Mutating a nanobody against a LysR substrate-binding protein

The target is a LysR substrate-binding protein from Actinomycetes, possibly a single domain of it: MRLCGWREHTRLLRTGEADAALMFAPYDPDGIDADIVALEPRVAALPADHALTPASRVLLADLGIAPEEVDGRAEHDIDKQGAHDLAQLVALISLGTTTTVLPKSVAARYPRQGVTYVPVEDCPPATLVIAWPERSRSRGVAALVRAAAAVAQSRGMSTAVEATR

The starting binder is a nanobody, numbered sequentially along its chain: QVQLQESGGGLVQPGGSLRLSCAASGLIYRINPMSWYRQAPGKERELVATTLTRYDYIQYADSVKGRFTISRDNAKNTVSLQMNSLKPEDTAVYYCNLSQLRRGEIEQYWGQGTQVTVSS

Predicted complex (target, then binder):
């Protein structure tokens, strides 16, 4: 199973395979309209025995990450580690090989023994958008956009959510 | 270009109240978060409260819940922060922020900041 990044979501919208998607900025805007629906905190994914796991919160400096490096950080770390997807990256984290920073809602979809998620106190928030094909006039899409915004604001949505047709 | 102007800061005794205001002008898209951040001496800037133009979204930092209230006038692109039951640890420069989605990217705009000092 692979993590579908914003490139996969935008591809599905452009091909008509999906009518709408929840995803995080930034993304390639060609043929895509979107609205911001939520901001959410980011968490650090750490090995459970990491020195920082007893802390209730950590700073980006503790992780060696600059604020401008947080957008797309998980995808960067996946590529750097030679992993195929986020699930494999999380497995590497459980082994003590690496760490990453994720939107809180994304982390919630990847619980794993040996991994602890800790809030990052000074991290810029992740921006969740609802996206749809440019110039869509579907009443179904409009209703879906409104419903997805409500769900995102009540419980957090991940980039892995697929729109229904 | 978006410009942000904060006002309403000042000196207040513990237990007191202040109301901050921020007016945004320039090219502002219809859906954007407006937020208040604060930065105390020697600390990193932290999110205090945020709201969206649409969807009735409001979020507060845990340290200010029940004491601070964010509100927004969408017609004037103005956000306010009512700060009640102020404590010395609320002393900081408070910054207004507006974020908006442009070409798939988030653009952020910051005000100059307004000082809030809570001391006896």
């Amino acid at each position: 199973m692979r993590l579908c990044g914003w490139r996969e979501h935008t591809r599905l919208l452009r091909t008509g395979e999906a009518d709408a998607a929840l995803m995080f900025a930034p993304y390639d805007p060609d043929g895509i309209d979107a609205d911001i629906v939520a901001l959410e905190p980011r968490v650090a994914a750490l090995p459970a025995d990491h020195a920082l796991t007893p802390a209730s919160r950590v700073l980006l400096a503790d992780l060696g990450i600059a604020p401008e490096e947080v957008d797309g950080r998980a995808e960067h770390d996946i590529d750097k580690q030679g992993a195929h997807d986020l699930a494999q990256l999380v497995a590497l984290i459980s082994l003590g090989t690496t760490t990453t920073v994720l939107p809180k809602s994304v982390a919630a979809r990847y619980p794993r023994q040996g991994v602890t998620y800790v809030p990052v106190e000074d991290c810029p928030p992740a921006t969740l958008v609802i996206a749809w094909p440019e110039r869509s006039r579907s009443r179904g899409v409009a209703a879906l956009v409104r419903a997805a915004a409500a769900v995102a604001q009540s419980r957090g949505m991940s980039t892995a959510v697929e729109a229904t047709r | 270009q978006v410009q942000l102007q904060e006002s309403g800061g000042g000196l207040v005794q513990p237990g007191g109240s202040l109301r901050l205001s921020c007016a945004a002008s320039g090219l502002i898209y219809r859906i954007n978060p407006m937020s208040w951040y604060r930065q105390a001496p020697g600390k990193e800037r932290e999110l205090v409260a945020t709201t969206l133009t649409r969807y009735d979204y409001i979020q507060y930092a845990d340290s200010v819940k029940g004491r601070f209230t964010i509100s927004r006038d969408n017609a004037k692109n103005t956000v306010s922060l009512q700060m009640n039951s102020l404590k010395p640890e609320d002393t900081a420069v408070y910054y207004c922020n507006l974020s908006q989605l442009r070409r798939g990217e988030i653009e952020q705009y910051w005000g100059q900041g307004t000082q809030v000092t809570v001391s006896s």

Nothing here comes from a binding measurement; every structure and effect is predicted.

The starting binder serves as the template for the first mutant, I31M with L101F. Ile31 in CDR1 rests on the target's Asp35, while Leu101 in CDR3 nestles among target residues Tyr27, Ala34, Ile36 and Val129. In this mutant, predicted recognition of the target is much poorer. No reliable pose emerges, so the new contacts are unknown. A rigid phenyl ring may fit badly where leucine sits, although the methionine could also be responsible.

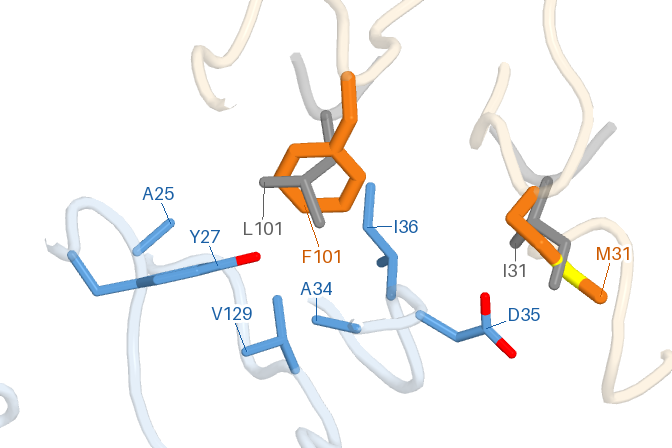
I31M and L101F on the template's pose near target Tyr27, Asp35, Ile36 and Val129, with old side chains gray, new ones orange and target residues blue. In every panel, a dashed line is a polar contact in that particular model; only those that persist from model to model count as bonds in the text.

Y55H and Y57L replace two CDR2 tyrosines. Tyr55 lies against the target's Val37 and Ala149; Tyr57 meets its Ala38 and Gln153 and hydrogen-bonds to its Leu39 backbone. Together, the changes sharply decrease the binder's computed affinity. The pose shifts: His55 hydrogen-bonds to target Asp35 and touches Val145, but Leu57 only grazes Arg146 and Ala149, and the binder's Thr50 and Glu44 lose contacts. The smaller side chains probably cover this surface less well than two broad rings.

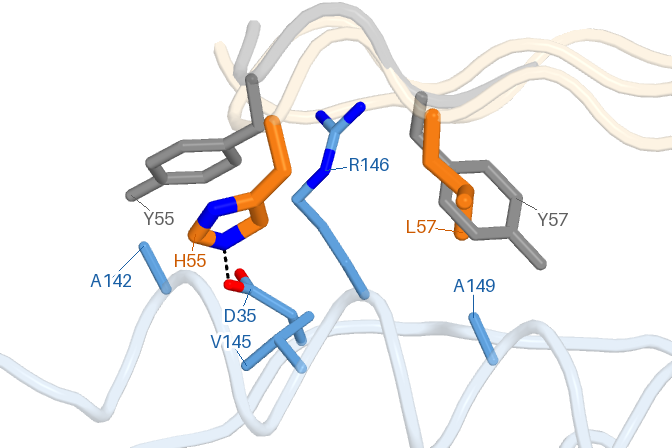
Y55H and Y57L near target Asp35, Val145, Arg146 and Ala149, with the template laid onto the mutant's pose.

I31T and L101P revisit the isoleucine on target Asp35 and the leucine in the hydrophobic patch around target Ile36. Applied to this binder, the pair is predicted to be highly detrimental. Thr31 makes no lasting contact, and Pro101 reaches only the target's Asp35 and Ile36, giving up Tyr27, Ala34 and Val129. Lost nonpolar contact plausibly outweighs a new salt bridge from binder Arg30 to target Asp33.

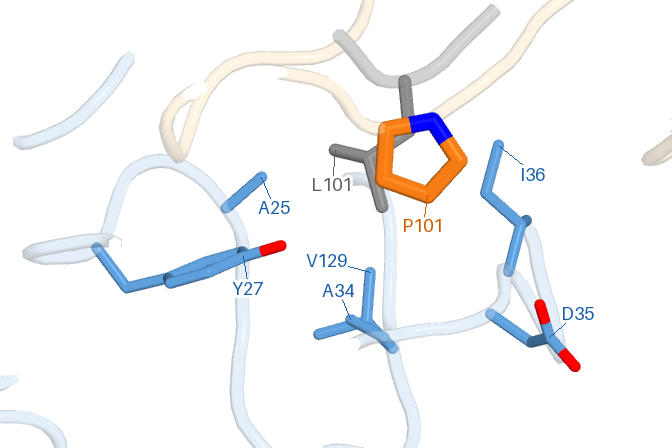
L101P beside target Tyr27, Ala34, Asp35, Ile36 and Val129.

In CDR2, T50G removes a side chain that touches target Leu39, and Y55N replaces the ring on target Val37 and Ala149. Modelled recognition is far weaker, and the binder cannot be placed with confidence. Both mutations take away packing surface, and glycine may also loosen the strand that supports the loop.

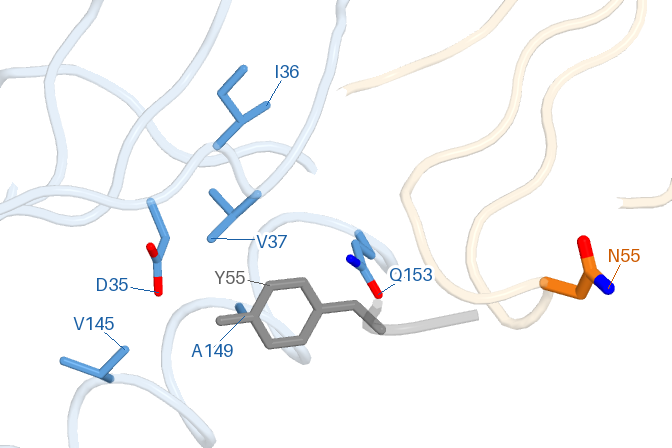
Y55N on the template's pose, near target Val37, Val145 and Ala149.

R30I removes CDR1's salt bridge to target Asp35. Its partner G104L alters a CDR3 glycine whose backbone hydrogen-bonds to that of target Tyr27. These changes greatly lower the expected affinity and leave no dependable pose. A backbone bond does not in itself require glycine, but a side chain could obstruct the close approach or disfavor the loop's shape. The cost of losing the arginine cannot be separated out.

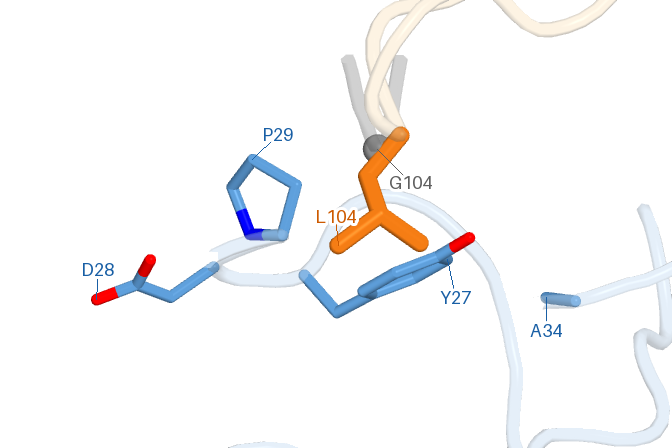
G104L on the template's pose, beside target Tyr27, Asp28 and Pro29.

Next come L52R and Y55G in CDR2, where Leu52 contacts the target's Ile36 and Val37, and Tyr55 its Val37 and Ala149. The combination is predicted to harm binding severely. The model offers no trustworthy complex, but a long, charged arginine seems ill suited to these nonpolar neighbors, and glycine removes the nearby ring altogether.

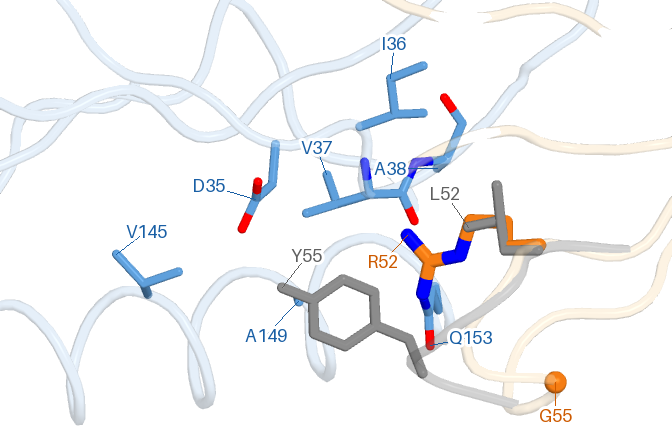
L52R and Y55G on the template's pose, near target Ile36, Val37 and Ala149.

L101I and G104D alter two CDR3 contacts with target Tyr27: the leucine's packing, which extends to Ala34, Ile36 and Val129, and the glycine's backbone bond. Predicted recognition falls steeply, with no credible pose. Isoleucine branches closer to the backbone than leucine and may fit differently, but the aspartate alone could account for the loss.

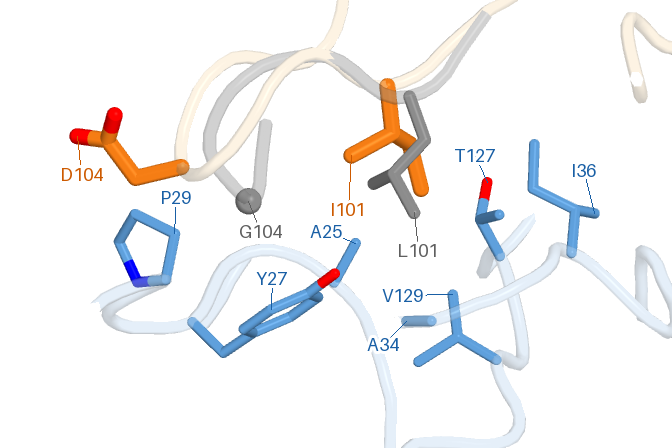
L101I and G104D on the template's pose, near target Tyr27, Pro29, Ile36 and Val129.

Y55G now appears with G104T, affecting the ring on target Val37 and Ala149 and the glycine bonded to target Tyr27. The pair strongly reduces computed affinity, and the binder's placement is uncertain. Stripping a ring from one loop while adding a branched side chain to another may disturb two parts of the interface at once.

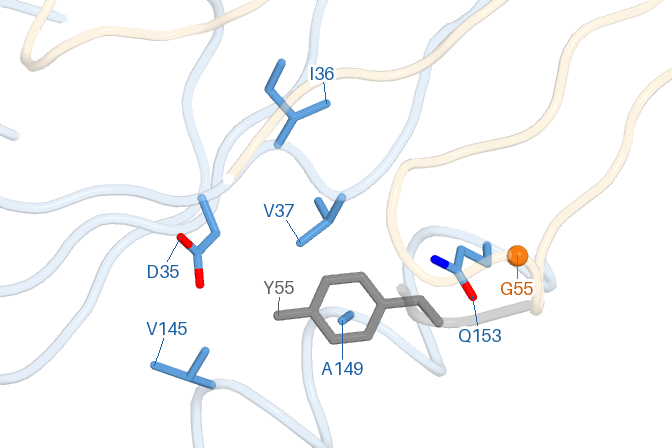
Y55G on the template's pose, near target Val37, Val145 and Ala149.

L101F and G104L enlarge both the leucine beside target Ile36 and Val129 and the glycine next to target Tyr27. This is predicted to be very damaging to binding, and no convincing pose results. Crowding is a reasonable guess, since hydrophobic bulk helps only where there is room for it.

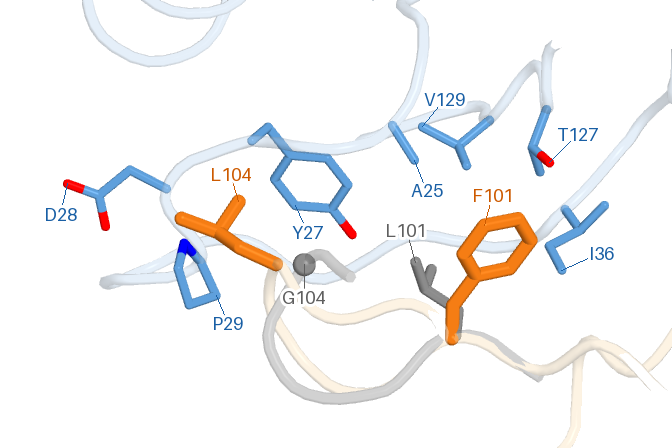
L101F and G104L on the template's pose, near target Tyr27, Pro29, Ile36 and Val129.

Further along CDR3 are R103Q and I106H. Arg103 only brushes the target's Tyr27 and Pro29, whereas Ile106 sits against its Ala25 and Thr127. Modelled recognition is much worse, without a reliable pose. The fairly polar histidine may replace isoleucine's packing poorly, or the arginine may matter in a way its slight contacts do not reveal.

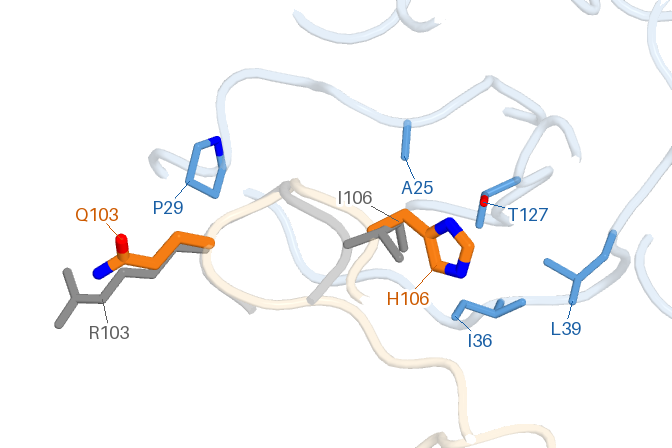
R103Q and I106H near target Ala25, Pro29 and Thr127.

P33A and L52T shrink two side chains. Pro33 in CDR1 touches the target's Ile36 and Leu39, and Leu52 in CDR2 its Ile36 and Val37. The changes increase the binder's predicted affinity, and this mutant becomes the template. Ala33 and Thr52 each retain only the Ile36 contact, and the pose shifts. Binder Arg54 now meets target Asp35, and binder Gln59 hydrogen-bonds to the target's Leu39 backbone, while Tyr57 gives up its bond there and Tyr55 leaves target Val37. Smaller residues may let the loops settle more comfortably, though neither mutation can be credited alone.

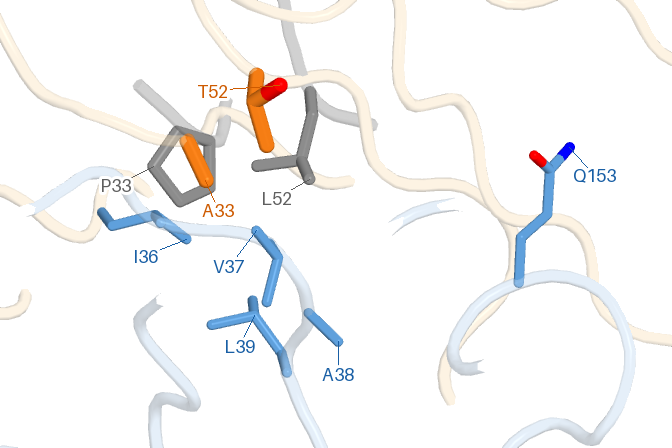
P33A and L52T beside target Ile36, Val37, Ala38 and Leu39.

On this template, A33Y replaces the alanine touching target Ile36, and R103V replaces the arginine, which now rests on target Pro29. The pair is expected to be strongly detrimental, and the model finds no secure placement. A tyrosine may be too large for a site that accepts proline and alanine, though the valine may contribute as well.

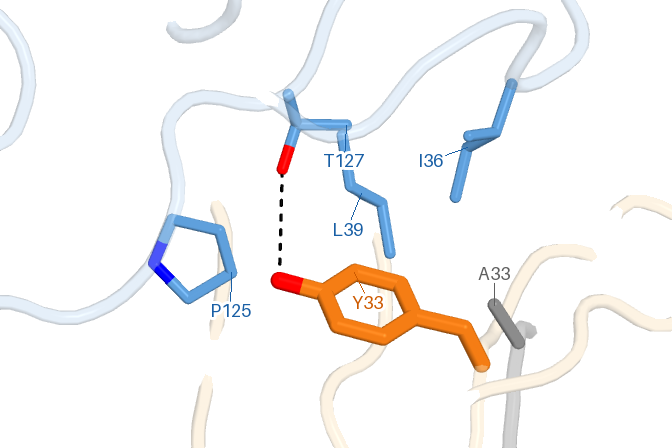
A33Y near target Ile36, Leu39, Pro125 and Thr127.

R54G removes the CDR2 arginine that packs against target Asp35 and forms a salt bridge with it. G104E changes the glycine bonded to target Tyr27. Predicted recognition is far poorer, with no dependable pose. Losing a positive charge and adding a negative one probably suits this region badly, since the target's Asp28 is also close to binder position 104.

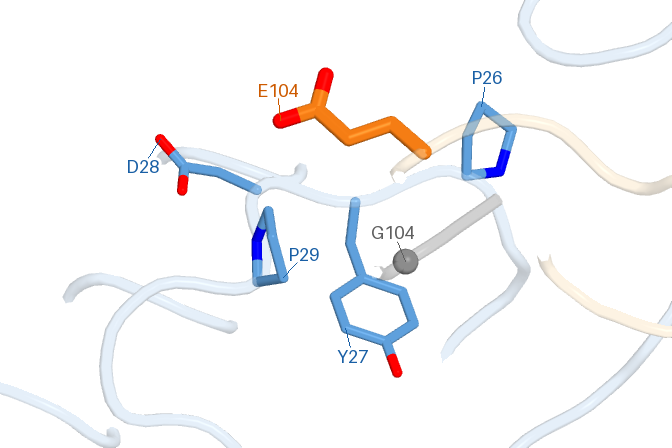
G104E on the template's pose, beside target Pro26, Tyr27, Asp28 and Pro29.

I31F and L101F place rings where Ile31 now touches target Ile36 and Leu101 touches target Tyr27, Ala34 and Ile36. Computed affinity drops a long way, and the complex cannot be modelled confidently. Two bulky groups converging on the same target isoleucine may well run out of space.

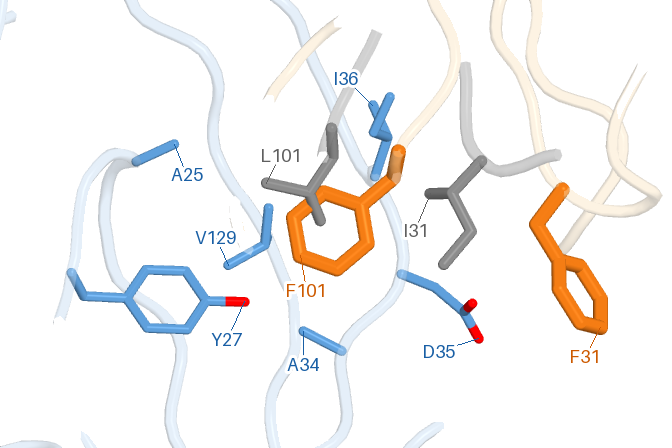
I31F and L101F around target Tyr27, Ala34, Asp35 and Ile36.

G104S adds a small side chain at the backbone bond to target Tyr27. Q108N shortens a CDR3 glutamine that rests on target Pro125 and hydrogen-bonds to its backbone. These modest changes are predicted to be very harmful, leaving no credible pose. Asparagine may fall short of the target, and even serine may be too much at a position where every replacement has come with a large loss, always alongside another mutation.

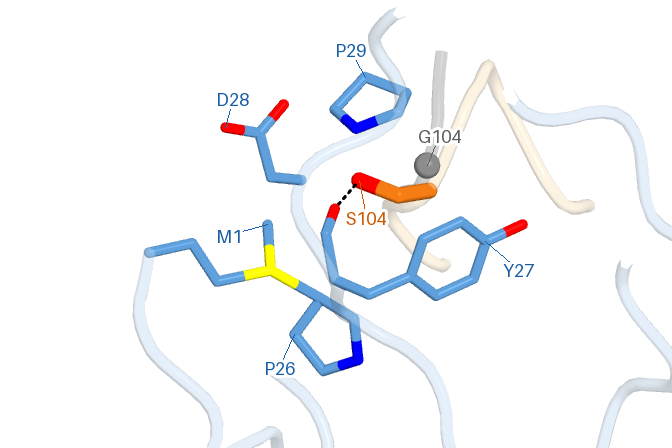
G104S beside target Pro26, Tyr27, Asp28 and Pro29.

Y57R accompanies L101F. Tyr57 now lies across the target's Val37, Ala38 and Gln153, and Leu101 against its Tyr27, Ala34 and Ile36. Modelled recognition is greatly weakened, and the pose is uncertain. Arginine may be a poor substitute for a ring on this largely nonpolar surface. L101F has also fared badly with every partner, which casts suspicion on it without isolating its effect.

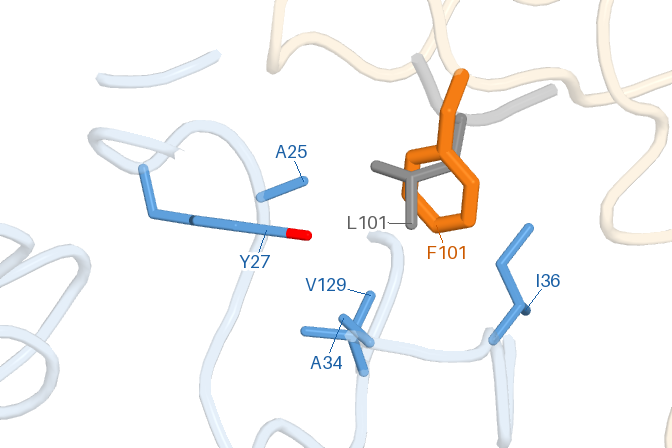
L101F on the template's pose, near target Tyr27, Ala34, Ile36 and Val129.

S99T and I106Y both enlarge CDR3 residues. Ser99 hardly reaches the target's Ile36 and Leu39, while Ile106 contacts its Ala25 and Thr127. The changes raise the binder's predicted affinity, and both are kept. Thr99 packs against target Leu39 and Thr127. Tyr106 preserves the isoleucine's contacts, adds target Pro26 and Asp71, and hydrogen-bonds to target Arg42 and Asp71. Binder Trp110 gains a contact with target Pro125, while Thr50 and Gln59 let go of target Leu39. Threonine's extra methyl probably fills a gap, and tyrosine may reach polar partners beyond the span of isoleucine or histidine; their separate contributions are unknown.

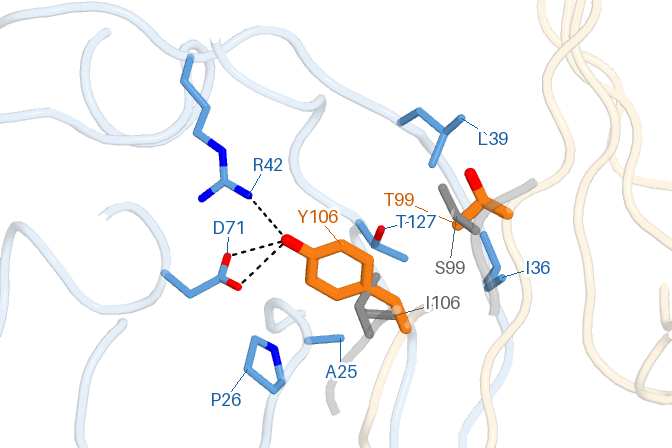
S99T and I106Y among target Ala25, Pro26, Leu39, Arg42, Asp71 and Thr127.

The best design overall carries P33A, L52T, S99T and I106Y. It has a confidently modelled interface and is predicted to bind far better than the starting nanobody: QVQLQESGGGLVQPGGSLRLSCAASGLIYRINAMSWYRQAPGKERELVATTTTRYDYIQYADSVKGRFTISRDNAKNTVSLQMNSLKPEDTAVYYCNLTQLRRGEYEQYWGQGTQVTVSS

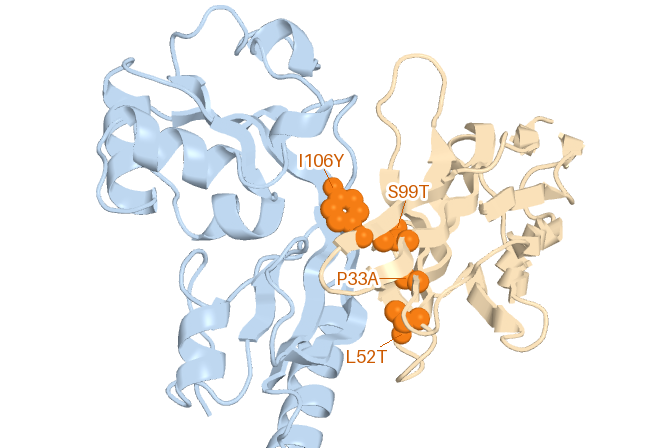
The whole final complex, with the target pale blue, the binder pale orange and side chains that differ from the start as orange spheres.

The predictions favor a binder that fits closely along the target's strand from Asp35 to Leu39, although mutations tested in pairs make each preference an inference. Around target Ile36, they favor modest aliphatic side chains at binder positions 31 and 101, with the small Ala33 and Thr52 nearby. In CDR2, they favor Arg54 against target Asp35 and Trp132, and tyrosines at 55 and 57 covering the target helix from Val145 to Gln153.

In CDR3, the favored residues are Thr99 against target Leu39 and Thr127, Gly104 for the backbone bond to target Tyr27, Tyr106 to combine packing with hydrogen bonds to target Arg42 and Asp71, and Gln108 to reach target Pro125. The predictions argue against rings at binder positions 31, 33 and 101, arginine at 52, loss of either CDR2 tyrosine at 55 or 57, and any of the side chains tried at 104.